# Side-chain changes in a minibinder against a Gemmatimonadota protein

The target was the dipeptidylpeptidase IV N-terminal domain-containing protein of a Gemmatimonadota bacterium.

Target sequence: MQTRVVVIVTGAVAAVASGACQNGEDRAATHIQVIDSSYTESWEPMEDTGTVYRIAIYSRLGADTVRNVIPPAPIVVGDTLVIGLVQVSEDSSTPQRQIFRLRLGQHRVETSPLPDDVWPSYQDLLISPDGRYLAYVGEDTTPANPGTYGIIRDLRTGAIVVRGPGGGGCDCDEDYNHARWFPPDSFEIAVAHNNSGGGWQRFSGKASASRVHVDTLTDEPDWH

Starting binder: KKLVEGVVKDGKLYLKIGKDRFVFEVDEFDIDDIDDLDGLDDLEKRYLKREARRALRKWERSQ

All structures and binding effects were computed, and are plausible estimates rather than measurements.

## L43E

Binder Leu43, in the second helix, had no stable contact with the target. Judged against the running best, the L43E variant's predicted hold was neither firmer nor looser. Glutamate also found no lasting partner, which probably explained the indifference.

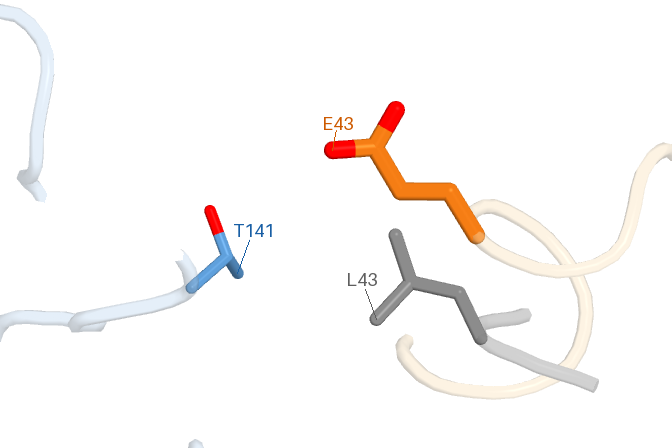
L43E near target Thr141, with the old side chain gray, the new one orange and target residues blue. The close-ups each come from a single predicted structure, whose polar contacts are dashed; only those that persist from model to model count as bonds in the text.

## E5S and R21K

Binder Glu5, in the first strand, lay against target Met46 and Tyr122, hydrogen-bonding to the latter's backbone. Binder Arg21, in the third strand, formed a salt bridge with target Glu41, hydrogen-bonded to Ser42 and touched Trp43. The pair likely left binding unchanged. Both replacements kept the packing but lost the polar bonds, suggesting that those bonds were dispensable.

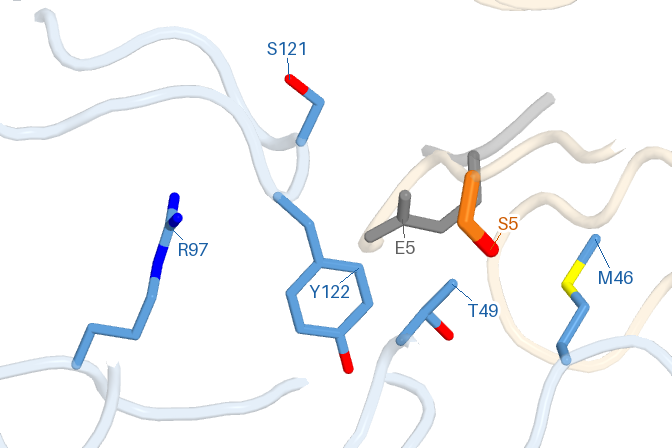
E5S with target Met46, Thr49 and Tyr122.

## V4A, E5D and R50K

Binder Val4 shared a backbone hydrogen bond with target Pro120, and its neighbour Glu5 met target Met46 and Tyr122. The binder's helical Arg50 touched target Trp119 and hydrogen-bonded to Thr148 and the Glu174 backbone. In silico, these mutations lowered affinity. No reliable binding geometry emerged. All three shortened a side chain, but their effects could not be separated.

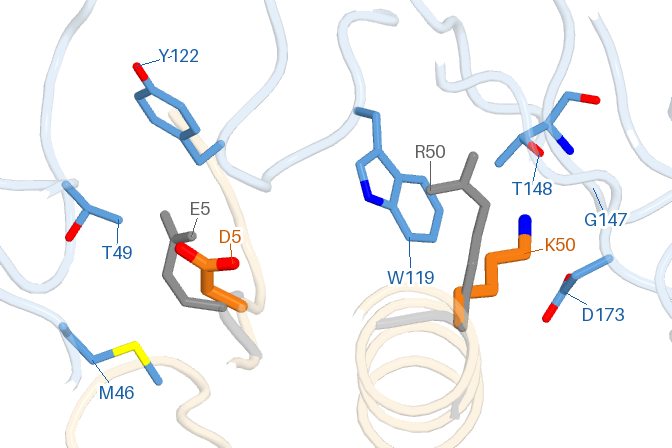
R50K and E5D laid onto the earlier design's pose, with target Met46, Trp119, Tyr122 and Thr148.

## K9R and R57Y

Binder Lys9 only grazed target Glu44, while binder Arg57 paired with target Asp175 and hydrogen-bonded to Asn194. The variant's modelled grip matched that of the running best. The binder's Arg9 reached target Asp48 and the Pro45 backbone, and its Tyr57 rested on target Tyr176. These gains may have offset the loss of arginine's bonds at position 57.

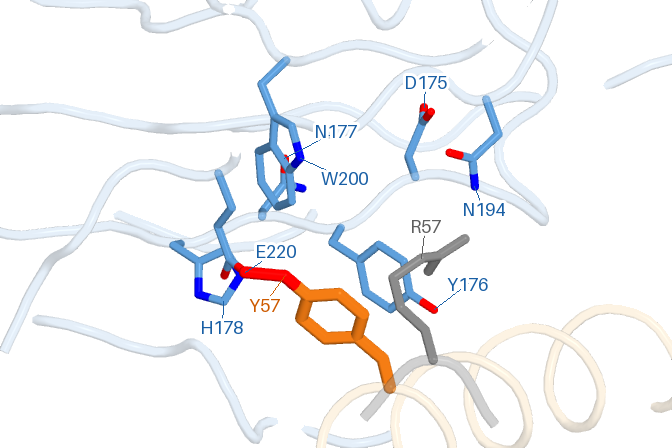
R57Y with target Asp175, Tyr176 and Asn194.

## L3P and E5K

Binder Leu3, in the N-terminal loop, contacted target Pro95 and Ser121 and shared a backbone hydrogen bond with Ser93. Binder Glu5 adjoined target Met46 and Tyr122. Much worse binding was the likely result, and the binder's placement became uncertain. Proline restricts the backbone and lacks an amide hydrogen, so it may have disturbed the Ser93 pairing, although the charge reversal could also have contributed.

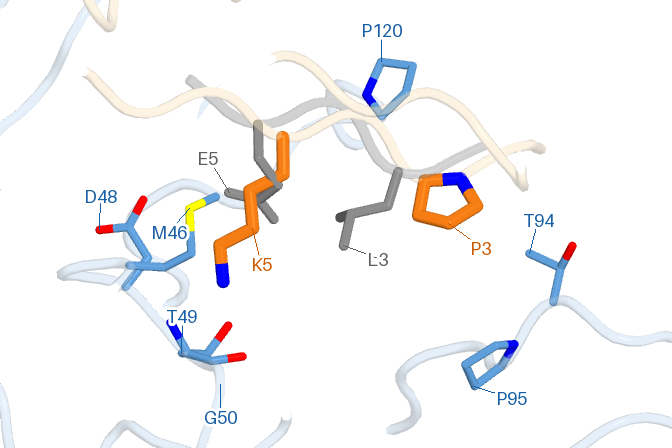
E5K and L3P with target Met46, Thr49, Pro95 and Pro120.

## E5S, K19N and R21F

Binder Glu5 met target Met46 and Tyr122, binder Lys19 touched target Ser93, and binder Arg21 engaged target Glu41, Ser42 and Trp43. These mutations were expected to reduce affinity, and gave no dependable complex. Since E5S had been tolerated alongside R21K, removing two positive charges against an acidic target was the more plausible cause.

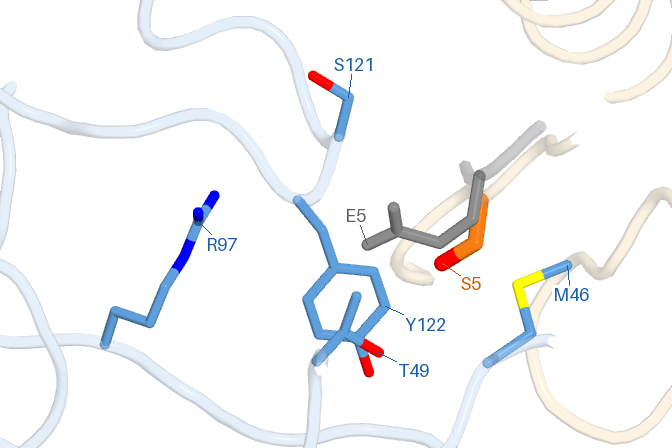
E5S with target Met46, Thr49 and Tyr122.

## V4L and R46T

Binder Val4 was backbone-bonded to target Pro120, and binder Arg46 brushed target Pro146 and Asp173. Relative to the running best, the predicted hold was far looser, with no trustworthy arrangement. Leucine favors strands less than valine, and threonine suits helices poorly, so either might have disturbed the local structure.

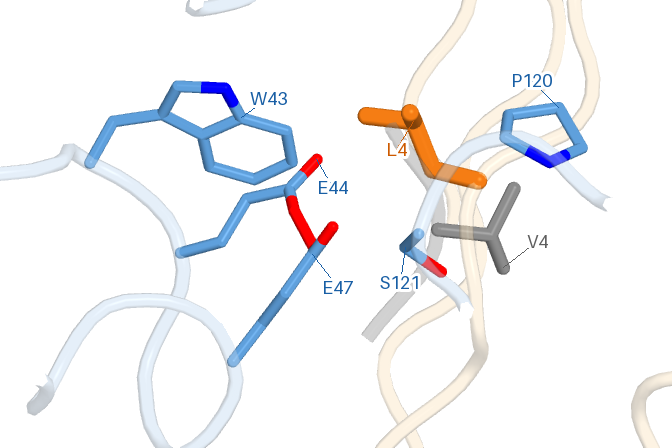
V4L with target Pro120 and Ser121.

## K9I and R50Q

Binder Lys9 had only marginal contact with target Glu44, whereas binder Arg50 engaged target Trp119, Thr148 and Glu174. In short, binding was likely worse. The interface was left undefined. Both variants replacing Arg50 had now fared poorly, hinting that its long, hydrogen-bonding side chain mattered, though neither isolated it.

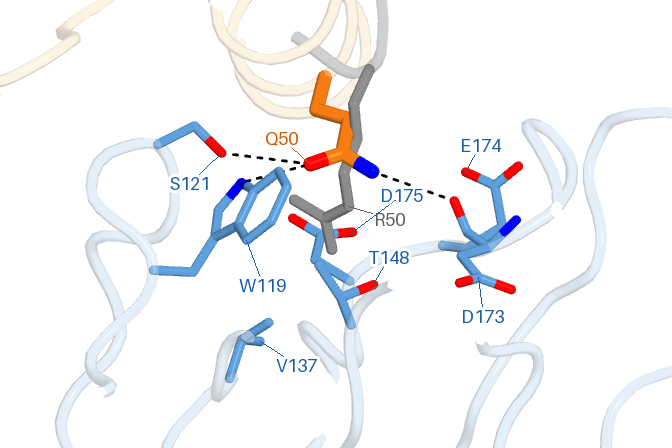
R50Q with target Trp119, Thr148 and Glu174.

## E5S

Here only binder Glu5, beside target Met46 and Tyr122, was replaced. In silico, E5S did not appreciably alter affinity. Serine kept contact with Tyr122 alone, so glutamate's other interactions apparently added little.

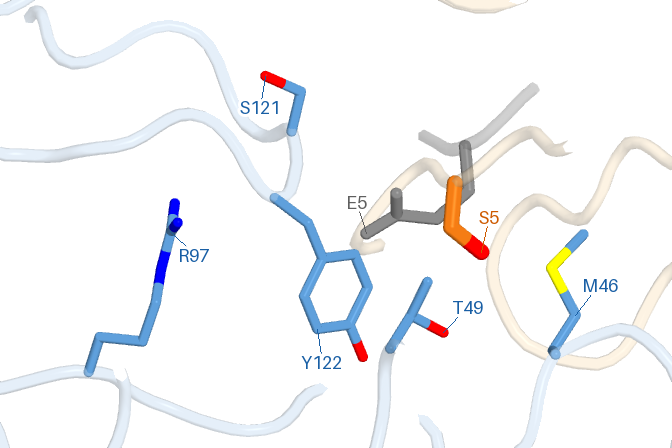
E5S with target Met46 and Tyr122.

## L3Y, E5S and R21K

Binder Leu3 contacted target Ser93, Pro95 and Ser121, binder Glu5 met target Met46 and Tyr122, and binder Arg21 engaged target Glu41, Ser42 and Trp43. The computed hold was looser than the running best's, and the docking was unreliable. E5S with R21K had been neutral, which implicated the bulkier Tyr3 in this particular setting.

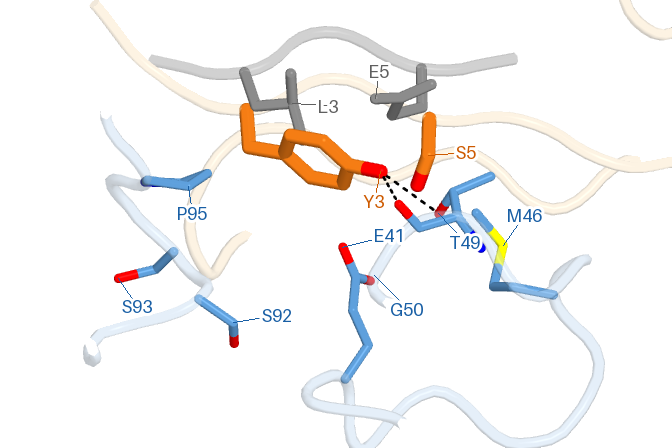
L3Y and E5S with target Met46, Ser93 and Pro95.

## E5D, L43G and R57K

Binder Glu5 adjoined target Met46 and Tyr122, binder Leu43 lacked a regular partner, and binder Arg57 bonded to target Asp175 and Asn194. Binding was likely to be much worse. No credible complex was available to explain this, although glycine may have destabilized the helix at a position that had accepted glutamate.

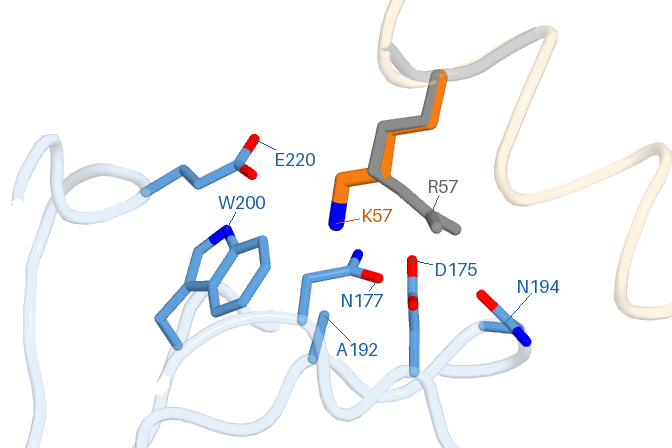
R57K laid onto the earlier design's pose, with target Asp175, Asn194 and Glu220.

## L3D, R21K and L43S

Binder Leu3 lay against target Pro95 and Ser121, binder Arg21 engaged target Glu41, Ser42 and Trp43, and binder Leu43 made no lasting contact. Predicted affinity fell, and the binding mode was unresolved. Aspartate may have been too short and polar to cover Pro95, while serine could have weakened the helix.

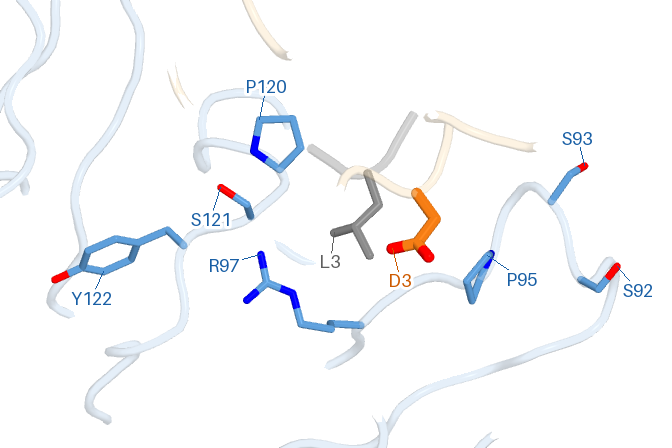
L3D with target Ser93, Pro95 and Ser121.

## R21L, F22I and E51R

Binder Arg21 engaged target Glu41, Ser42 and Trp43, and binder Phe22 skimmed the same tryptophan. The binder's helical Glu51 hydrogen-bonded to target Trp119 and Ser121. Against the running best, the modelled grip was weaker, with no settled position on the target. One possible reason was that arginine could not accept hydrogen bonds as glutamate had.

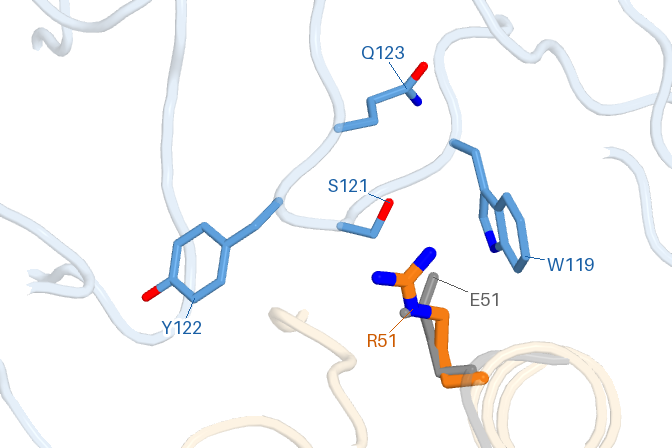
E51R with target Trp119 and Ser121.

## Y47R

Binder Tyr47, in the second helix, touched target Trp119 and Pro120 and hydrogen-bonded to Glu139. Put briefly, Y47R likely gave better binding. Arginine retained the Pro120 contact and formed a salt bridge with Glu139, and this charge pairing plausibly outweighed the lost aromatic packing. The variant became the running best.

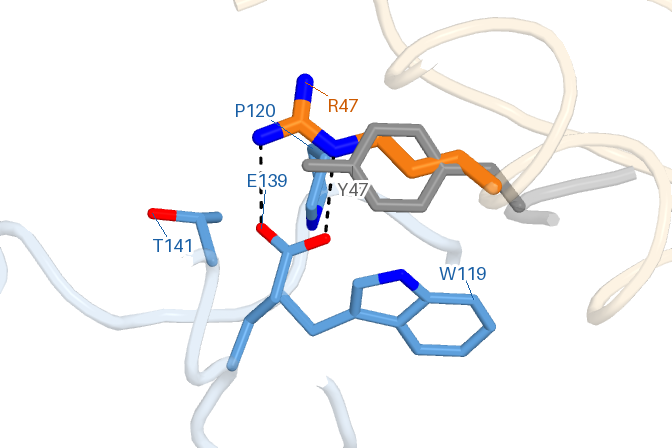
Y47R with target Trp119, Pro120 and Glu139.

## K1M, L3V and R61K

Binder Lys1 hydrogen-bonded to the backbone of target Asp116 and Val118, binder Leu3 contacted target Ser93, Pro95 and Ser121, and binder Arg61 paired with target Asp175 and Glu220. In silico, affinity dropped sharply, and the complex was poorly determined. Methionine could not reproduce lysine's side-chain hydrogen bonds, but the two shorter replacements may have shared the blame.

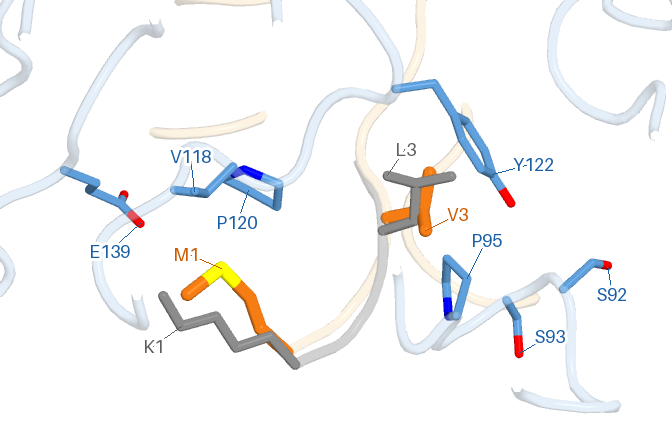
K1M and L3V with target Ser93, Pro95, Val118 and Pro120.

## L3Y, E5Y and R21K

In the running best, binder Leu3 contacted target Ser93, Pro95 and Ser121, and binder Glu5 touched target Met46 and hydrogen-bonded to Thr49. Binder Arg21 met target Trp43 and the Ser42 backbone. The variant's predicted hold was far firmer, and all three mutations were carried forward.

Binder Tyr3 kept leucine's contacts and added target Thr49 and Tyr122. Binder Tyr5 spanned target Met46, Thr49 and Gln123, while binder Lys21 retained Trp43. The two rings probably covered this surface more fully. The earlier L3Y, E5S and R21K variant lacked both Tyr5 and Arg47, so Tyr3 may have needed either or both.

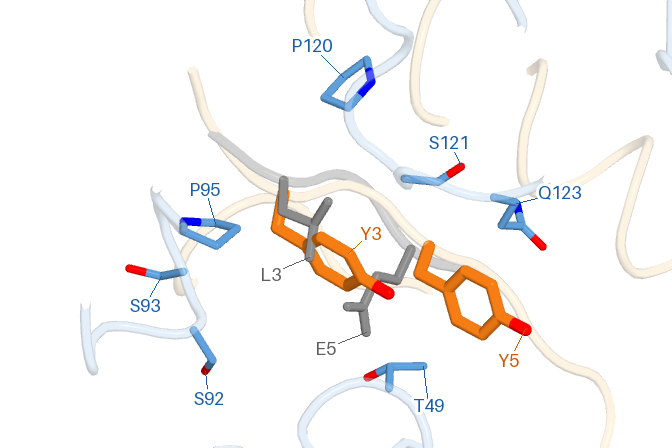
L3Y and E5Y with target Thr49, Ser93, Pro95 and Gln123.

## K1H, Y14V and K21M

Binder Lys1 bonded to the backbone of target Asp116 and Val118. Binder Tyr14, in the second strand, covered target Trp43 and Pro45, and binder Lys21 also touched Trp43. The likely outcome was much worse binding. No convincing geometry remained, perhaps because histidine lacked lysine's reach and valine offered Trp43 less surface.

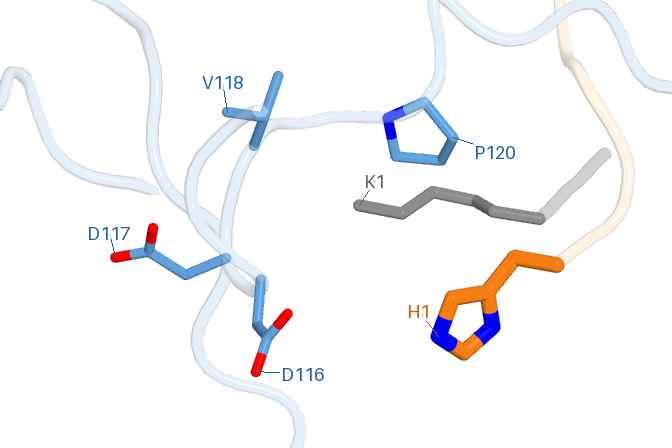
K1H with target Asp116, Val118 and Pro120.

## D38E and R57H

Binder Asp38 lay in a loop without persistent target contact, and binder Arg57 now rested on target Tyr176. The pair was computed to raise affinity and was retained. Binder His57 kept the Tyr176 contact and hydrogen-bonded to target Glu220, while binder Arg53 gained a salt bridge with target Asp175. Binder Glu38 found no partner, making histidine the likelier contributor, though it was not tested alone.

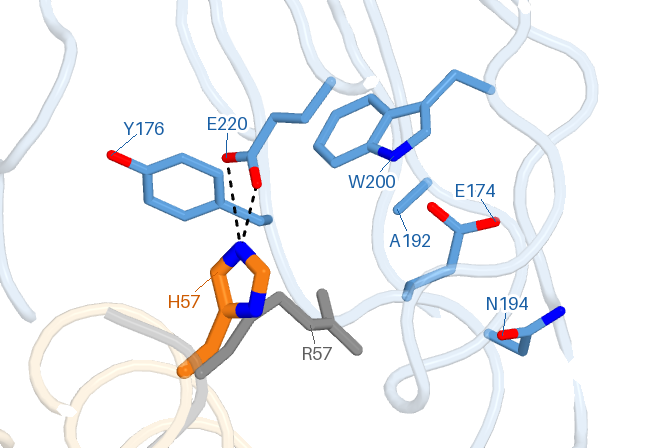
R57H with target Tyr176 and Glu220.

## What the target favors

The best design overall carried L3Y, E5Y, R21K, D38E, Y47R and R57H, and was predicted to bind far better than the start.

Final binder: KKYVYGVVKDGKLYLKIGKDKFVFEVDEFDIDDIDDLEGLDDLEKRRLKREARRALHKWERSQ

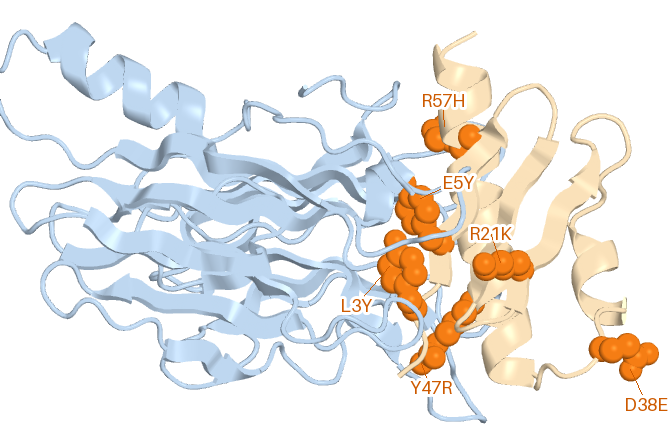
The final complex, with the target pale blue, the binder pale orange and the mutated side chains as orange spheres.

On the binder's N-terminal loop and strands, the predictions favored broad aromatic surfaces. Tyrosines at positions 3 and 5 together covered target Met46, Thr49, Pro95 and Tyr122, and binder Tyr14 lay over target Trp43 and Pro45. Binder Lys1, Tyr3 and Val4 anchored this region through hydrogen bonds to the target's backbone.

Along the second helix, the predictions favored positive charges and hydrogen-bond donors facing target carboxylates, most clearly binder Arg47 opposite target Glu139. Binder Arg53, Arg54, His57 and Arg61 met target Asp175, Asp124 and Glu220, while binder Arg50 and Glu51 engaged the surface around target Trp119.

The changes to avoid were less certain, because they always came in combination. The predictions disfavored variants that replaced binder Lys1, Val4, Tyr14, Arg50 or Glu51, placed small residues or proline at position 3, removed the positive charge at position 21, or put glycine, serine or threonine into the helix at positions 43 or 46.